The starting design is a nanobody (VHH) that sits against helices, loops and a strand of its target, an antitoxin SocA-like Panacea domain-containing protein, using all three CDRs and part of its framework.

Target sequence: MPSHFEFEPEKALAVAAYLADRTGETMYTILKMIYVVDRLHLERYGRPVTGDDFIAMEQGACPSKIYDSMKALRGEHKKNWLPESERFLKVDPETFDVDVFDMPSLDVLSESDIECLDAVISALKRKGRWHIRRLAHDSAWKATDRNKPMDLITIAESLNDGAMVAKHLQERFQ

Starting nanobody: QVQLQESGGGLVQPGGSLRLSCAASGTSIEFEIMGWYRQAPGKERELVASIVSRDEIQYAESVEGRFTISRDNVKNTLYLQMNSLKPEDTAMYYCRDVDYRSWGQGTQVTVSS

The two are predicted to dock like this:
Amino acid sequence: MPSHFEFEPEKALAVAAYLADRTGETMYTILKMIYVVDRLHLERYGRPVTGDDFIAMEQGACPSKIYDSMKALRGEHKKNWLPESERFLKVDPETFDVDVFDMPSLDVLSESDIECLDAVISALKRKGRWHIRRLAHDSAWKATDRNKPMDLITIAESLNDGAMVAKHLQERFQ
Amino acid sequence: QVQLQESGGGLVQPGGSLRLSCAASGTSIEFEIMGWYRQAPGKERELVASIVSRDEIQYAESVEGRFTISRDNVKNTLYLQMNSLKPEDTAMYYCRDVDYRSWGQGTQVTVSS
């Protein structure tokens, strides 16, 4: 049995497009925001939004499937996990900007998903990239060897009321 | 506010070497996505090399195997070691903090033909 949530490809595409459209950020900032979104939704609602695996990279916690997809959109030979994303997104191979030239359906995003997306966008706009970067270098990141997968229970333990969330997840996935 | 200052450019013969430096202030580059770009006269600016981490470095095809990007986090300085230089490497070279979209003023590299 898997010890974590299943990846949601259609949600991940919608999330990436939503963030890119509203912020105009590079893929690297968007990736950090996705971690913060998934972590916030886990804190508030007991599940992530995208369900990606997170790697403790030097630049912060990174959603691994979405990262490979962004590199594929940039022209690298990586698996693209985002369904038909070339119809909607372009990643500039020299500036790393994520441009949205058509929006995918956002119907897969729940009200709580959008709540968390908007909260993280607001944090970026008010407090800047340094704040987002700092959130992506959290205690779960620090507890994980560089370039290794971050454990979902460890991520939960880093949250407000984290012991309760971690216990719930352990009981759910045993 | 992020400031970037390039140095180390100059005139060099084909086959020669140069090392460019980019001193950063106003931020720590340790966790920044950093890059070197170049612009030859009459051409668009192009990515030469970028560094996300020691294990995640990207090079333009035209420079791969000849150029090496690195950084010294103690000195807060980004480097570009350029070996086996060719006349087509002649350009103004720019340091960039990709996350903050900040540019340096540039340093000229001229490889005589």

All structures here are modeled, and every binding outcome is a prediction drawn from them, not a measurement. Numbering is sequential along each chain and follows no antibody scheme.

The binder's Glu32 and Asp99 form salt bridges with target Arg133, while its Ile33, Ser50 and Val98 gather around target Phe96. CDR2 reaches target Tyr28, Glu58, Gln59, Tyr67 and Arg74, and framework residues Tyr37 and Leu47 hold target Glu94.

With S53G and R101Y, predicted affinity falls below that of the starting design. Ser53 in CDR2 originally rests on target Glu58, and Arg101 in CDR3 bonds to target Asp97 and the Gly24 backbone. The variant cannot be placed reliably. Tyrosine cannot keep the salt bridge to Asp97, a plausible cost, although the glycine may also contribute.

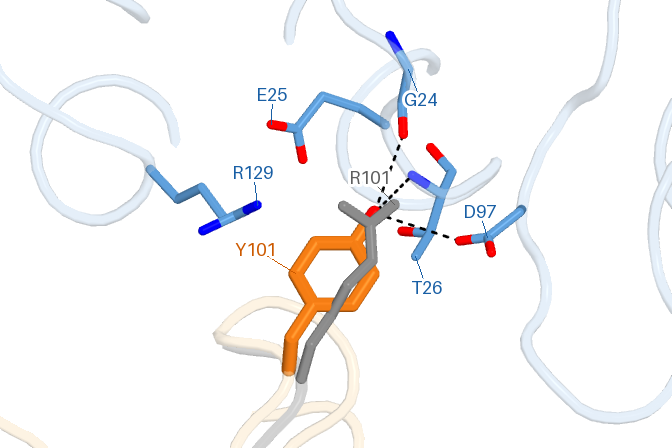
R101Y near target Gly24, Asp97 and Arg129, with the old side chain gray, the new one orange and target residues blue. Each close-up shows one of several predicted models, with close polar atoms joined by dashes; the description keeps to bonds found in a majority of the models.

Predicted binding under R54K and D99L is preserved. In CDR2, Lys54 only grazes target Glu58, and binder Arg71 takes up a salt bridge there instead. Leu99 loses the bridge to target Arg133 but keeps its backbone hydrogen bond to target Arg129. The new pairing may offset the losses, but neither substitution is carried forward.

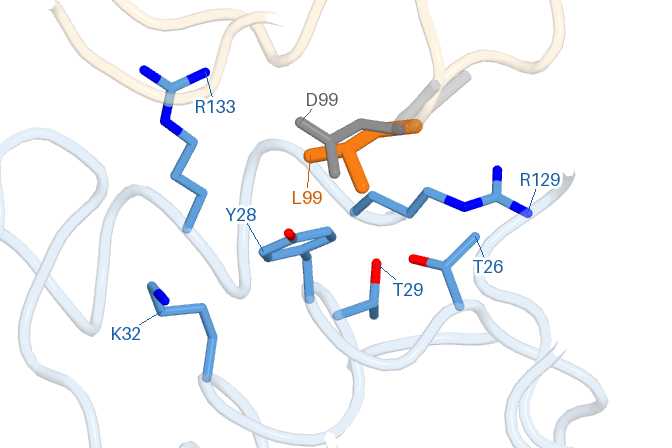
D99L among target Tyr28, Thr29, Lys32, Arg129 and Arg133.

The variant with R54I and R96K is modeled as a weaker binder. Isoleucine removes the charge that pairs binder Arg54 with target Glu58, whereas Arg96 in CDR3 only brushes target Glu94 and Thr95 to begin with. No dependable structure emerges to show which change matters.

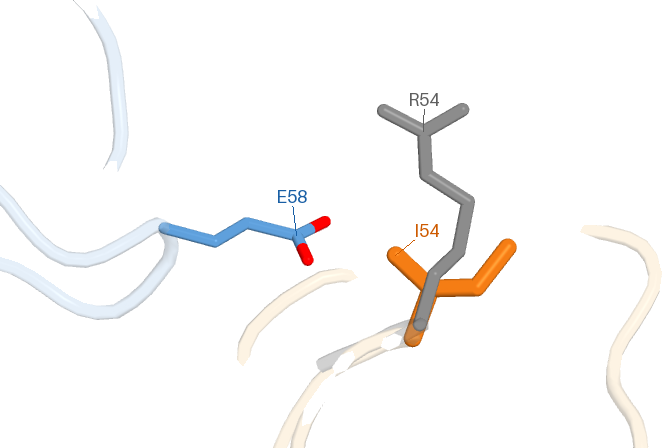
R54I beside target Glu58.

With F31L and E32D in CDR1, computed affinity is retained. Leu31 keeps the backbone hydrogen bond to target Arg133 and leans on that residue instead of target Glu58 and His137. Asp32 maintains the Arg133 salt bridge and meets target Trp130, suggesting that either acid serves here. The starting design remains the best so far.

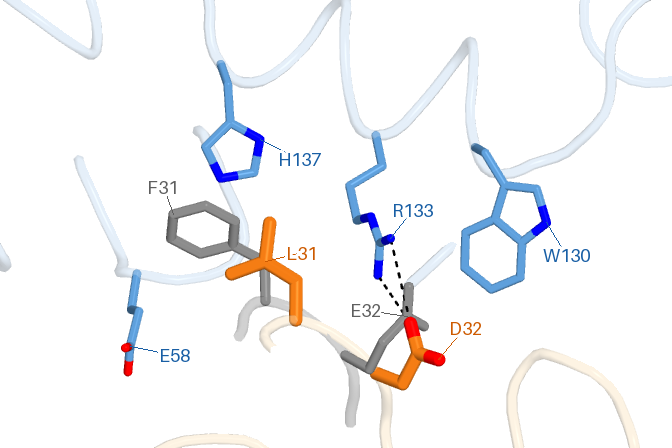
F31L and E32D with target Glu58, Trp130, Arg133 and His137.

Binding under D99R and Y100A is predicted to be impaired. The first replaces an acidic partner of target Arg133 with a positive charge, and the second removes a CDR3 ring that lightly touches target Arg129 and Trp130. The new arrangement is uncertain, but repulsion from this basic patch is a reasonable inference.

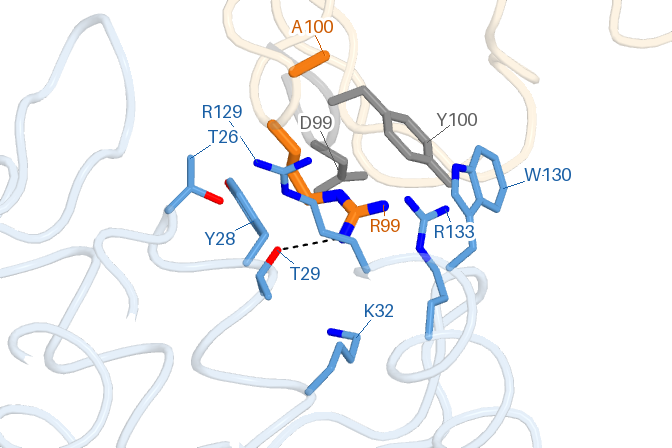
D99R and Y100A near target Lys32, Arg129, Trp130 and Arg133.

The variant with I33P and V98G is expected to bind about as well as the starting design and is not kept. Pro33 in CDR1 lies against target Tyr28 and Phe96 as isoleucine does, while Gly98 gives up valine's contact with Phe96. Added packing between binder Phe31 and target Gln59 may compensate.

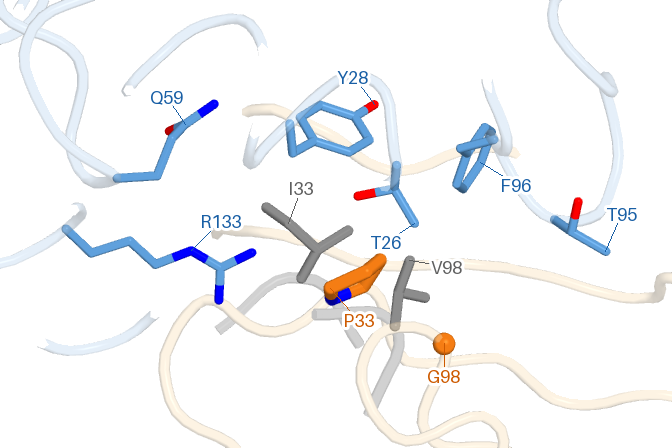
I33P and V98G near target Thr26, Tyr28 and Phe96.

With E32Y and E56F, predicted affinity drops sharply. Binder Glu32 originally pairs with target Arg133, and Glu56 in CDR2 both hydrogen-bonds to and rests against target Tyr67. Tyrosine lacks the charge and phenylalanine the polar group for those bonds, which may explain the result, though the model settles on no clear placement.

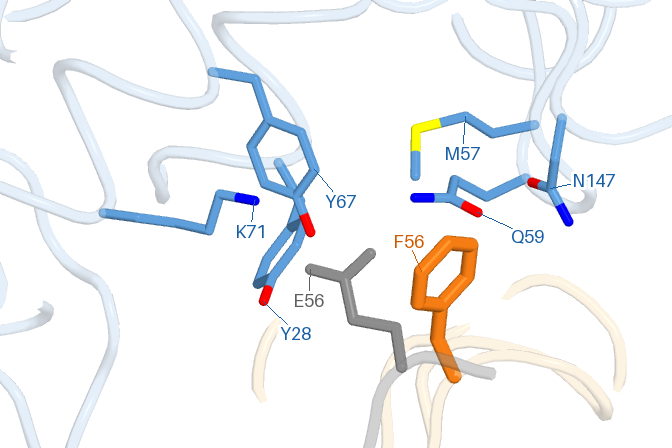
E56F near target Tyr28, Tyr67, Lys71 and Asn147.

Modeled binding under E32K and R101N is impaired. Lysine puts a positive charge where the binder faces target Arg133, and asparagine cannot reproduce the salt bridge to target Asp97. Either could be responsible, and the variant's own contacts are unresolved.

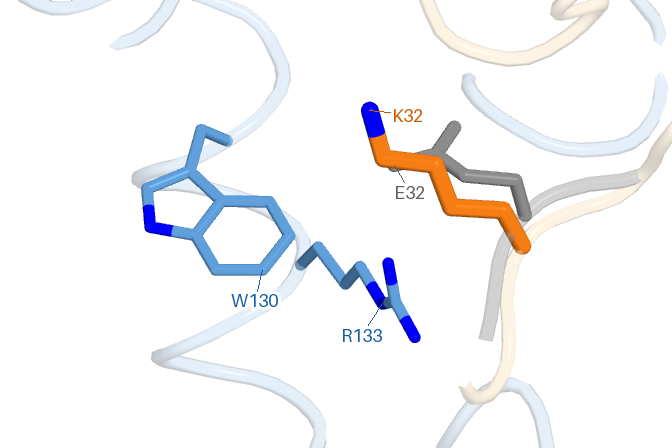
E32K beside target Trp130 and Arg133.

The variant with E56L and Q58E is predicted to be a much weaker binder. Leucine cannot make the side-chain hydrogen bond to target Tyr67. Binder Gln58 originally hydrogen-bonds to target Arg74, which glutamate could in principle also do, so suspicion falls on position 56, without a trustworthy structure to confirm it.

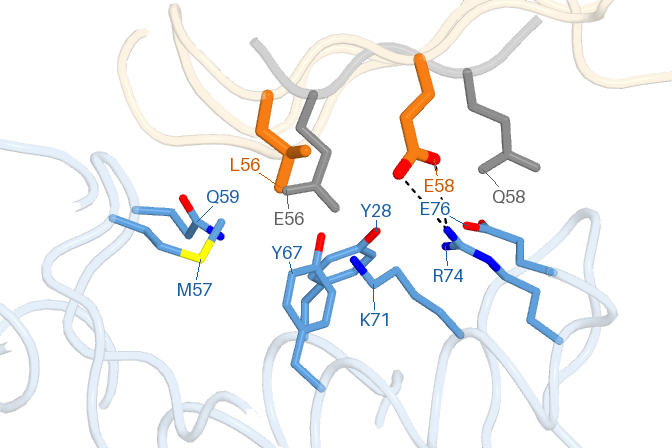
E56L and Q58E with target Tyr67, Lys71, Arg74 and Glu76.

With E56F and R101K, computed affinity is greatly diminished. Lysine keeps the charge that suits target Asp97, though not arginine's hydrogen-bonding geometry, and phenylalanine again removes the polar partner of target Tyr67. How this variant sits is unclear.

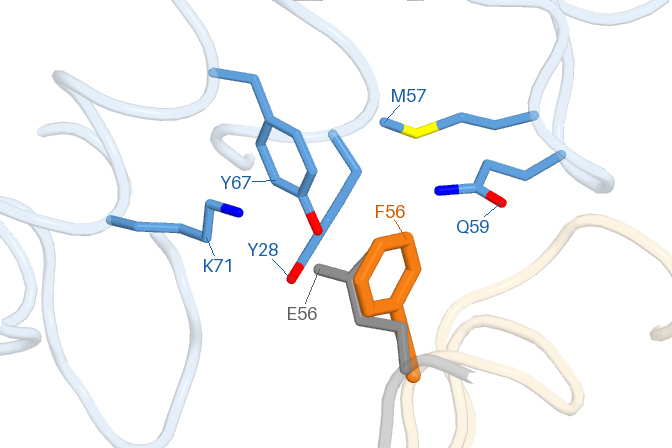
E56F among target Met57, Gln59, Tyr67 and Lys71.

Binding under E56I and Y100G is expected to weaken. Glycine removes the ring near target Trp130, isoleucine cannot hydrogen-bond to target Tyr67, and no reliable complex results. Every hydrophobic replacement of binder Glu56 accompanies a loss, which suggests a need for a polar group, although none is tested alone.

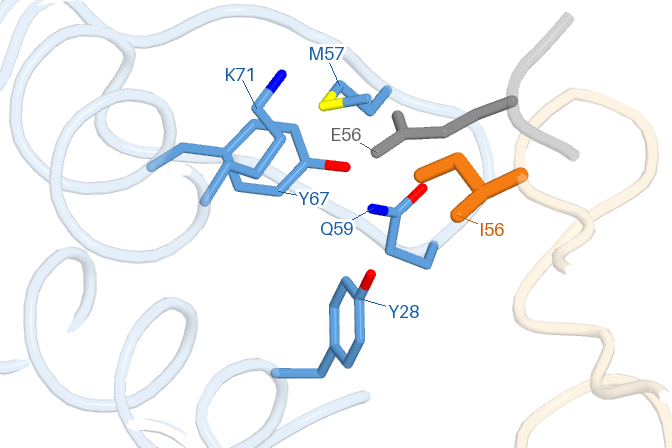
E56I near target Tyr28, Tyr67 and Lys71.

The variant with F31M and D99E is modeled as a far stronger binder and becomes the best design so far. Glu99, one methylene longer than aspartate, trades target Arg133 for a salt bridge with target Lys32. It also hydrogen-bonds to the side chain and backbone of target Thr29 and lies against target Tyr28. Met31 contacts target Arg133 and His137, and binder Val2 and Thr27 now meet target Trp130. The acid's longer reach is an attractive explanation, but its share cannot be separated from that of methionine.

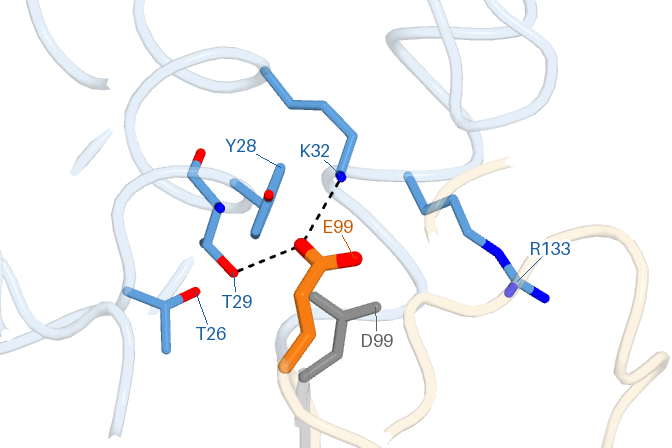
D99E among target Tyr28, Thr29, Lys32 and Arg133.

With E32Y and E99I, predicted affinity falls far below that of the best design so far. Tyr32 touches target Arg133 and hydrogen-bonds to the target's Gln59 backbone, but forms no salt bridge. Ile99 stays against target Arg129 while losing target Tyr28, Thr29 and Lys32. Packing appears to be a poor replacement for these charged and polar interactions.

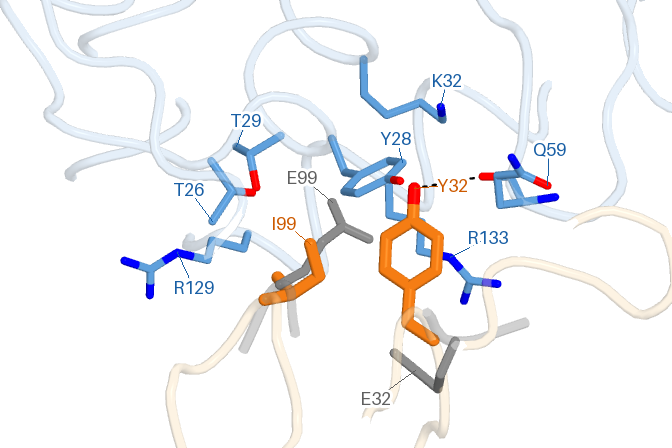
E99I and E32Y with target Thr29, Lys32, Gln59, Arg129 and Arg133.

Computed binding under G26Y and E32K is severely impaired. Tyr26 in CDR1 finds no stable contact where glycine skims target Trp130. Lys32 loses the bridge to target Arg133 and settles on Trp130, from which binder Val2 and Thr27 withdraw. As in the earlier E32K variant, charge reversal is a likely contributor.

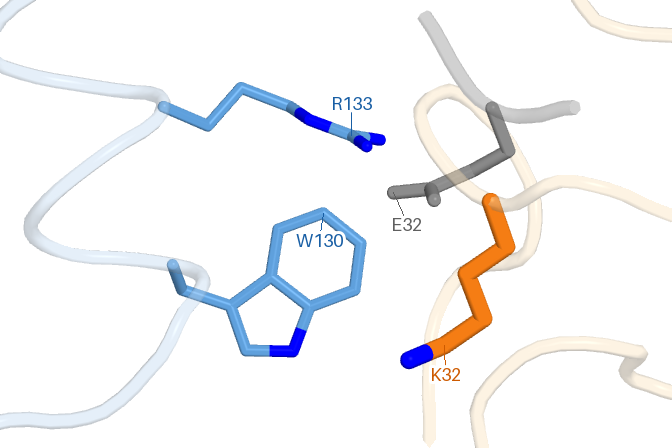
E32K with target Trp130 and Arg133.

The variant with V98I and Y100F is predicted to be an improved binder, and both substitutions are carried forward. Ile98 keeps contact with target Phe96 but leaves target Tyr28. Phe100, lacking tyrosine's hydroxyl, adds target Arg133 to its packing against Arg129 and Trp130. Arg133 also gains a salt bridge from binder Glu99 and a hydrogen bond from the Met31 backbone, so the pair may seat the binder more snugly on this helix.

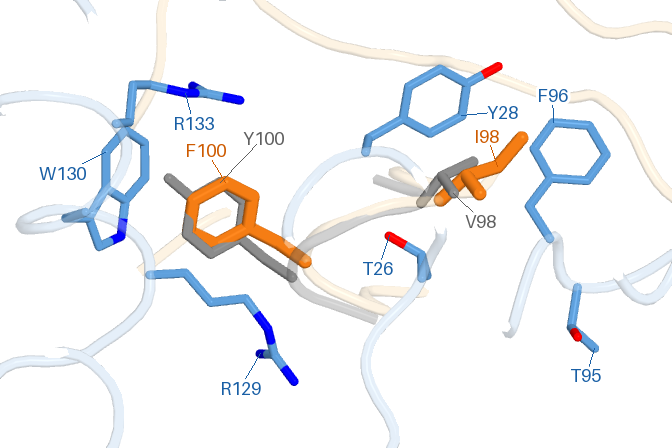
Y100F and V98I near target Tyr28, Phe96, Arg129, Trp130 and Arg133.

With T27L and V52F, modeled affinity is much lower than in the best design so far. Leu27 nearly loses threonine's contact with target Trp130. Phe52 in CDR2 spreads over target Tyr28, Met57 and Gln59 but gives up the backbone hydrogen bond to Gln59, perhaps because the bulky ring displaces the loop.

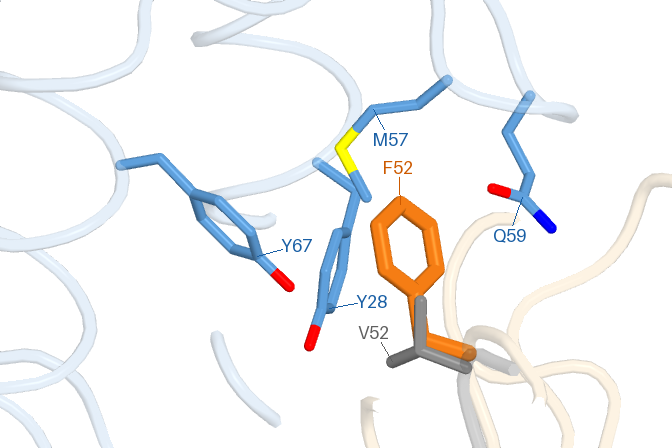
V52F among target Tyr28, Met57, Gln59 and Tyr67.

Predicted binding under I33V and I98T is impaired. Val33 keeps the contacts with target Tyr28 and Gln59, and Thr98 touches target Tyr28 as well as Phe96, but binder Glu99 loses its hydrogen bond to the target's Thr29 backbone. A small shift of CDR3 may be involved. Size alone is an incomplete explanation, since proline and glycine are tolerated at these positions in the starting design.

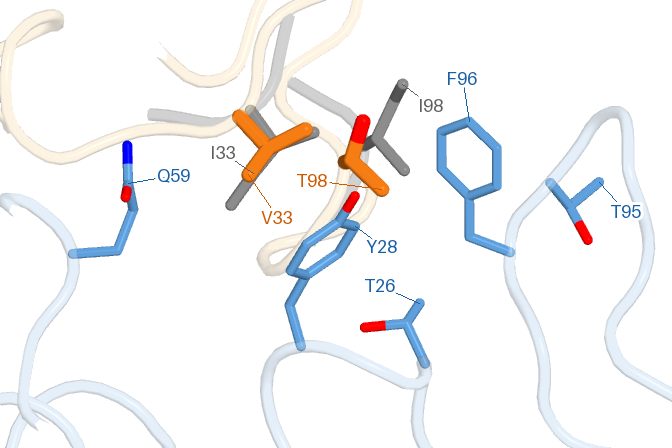
I98T and I33V near target Tyr28, Gln59, Thr95 and Phe96.

The best design overall carries F31M, V98I, D99E and Y100F. Its interface is modeled with confidence, and it is predicted to bind far better than the starting design.

Final sequence: QVQLQESGGGLVQPGGSLRLSCAASGTSIEMEIMGWYRQAPGKERELVASIVSRDEIQYAESVEGRFTISRDNVKNTLYLQMNSLKPEDTAMYYCRDIEFRSWGQGTQVTVSS

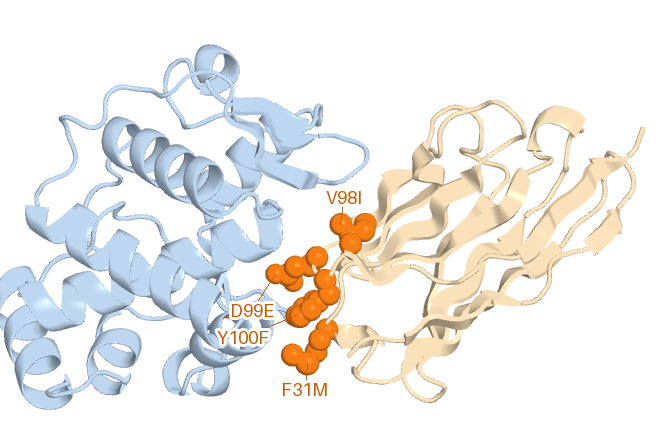
The final complex, with the target pale blue, the binder pale orange and side chains that differ from the start as orange spheres.

Against this target, the predictions favor well-placed acids flanked by hydrophobic packing, with the caveat that every substitution is assessed as part of a pair. The binder's Glu99 reaches target Thr29, Lys32 and Arg133, its Glu32 (or an aspartate) pairs with Arg133, and its Glu56 engages target Tyr67 and Lys71. Around them, the favored binder residues are Met31 against target Arg133 and His137, Ile98 against target Phe96, and Phe100 against target Arg129, Trp130 and Arg133. The predictions also favor keeping binder Arg101 opposite target Asp97, Ile33 and a compact Val52 beside target Tyr28, and the framework contacts with target Glu94. They disfavor a positive charge at binder position 32 or 99, tyrosine at 32, hydrophobic replacements for Glu56 or Glu99, and a bulky ring at 52.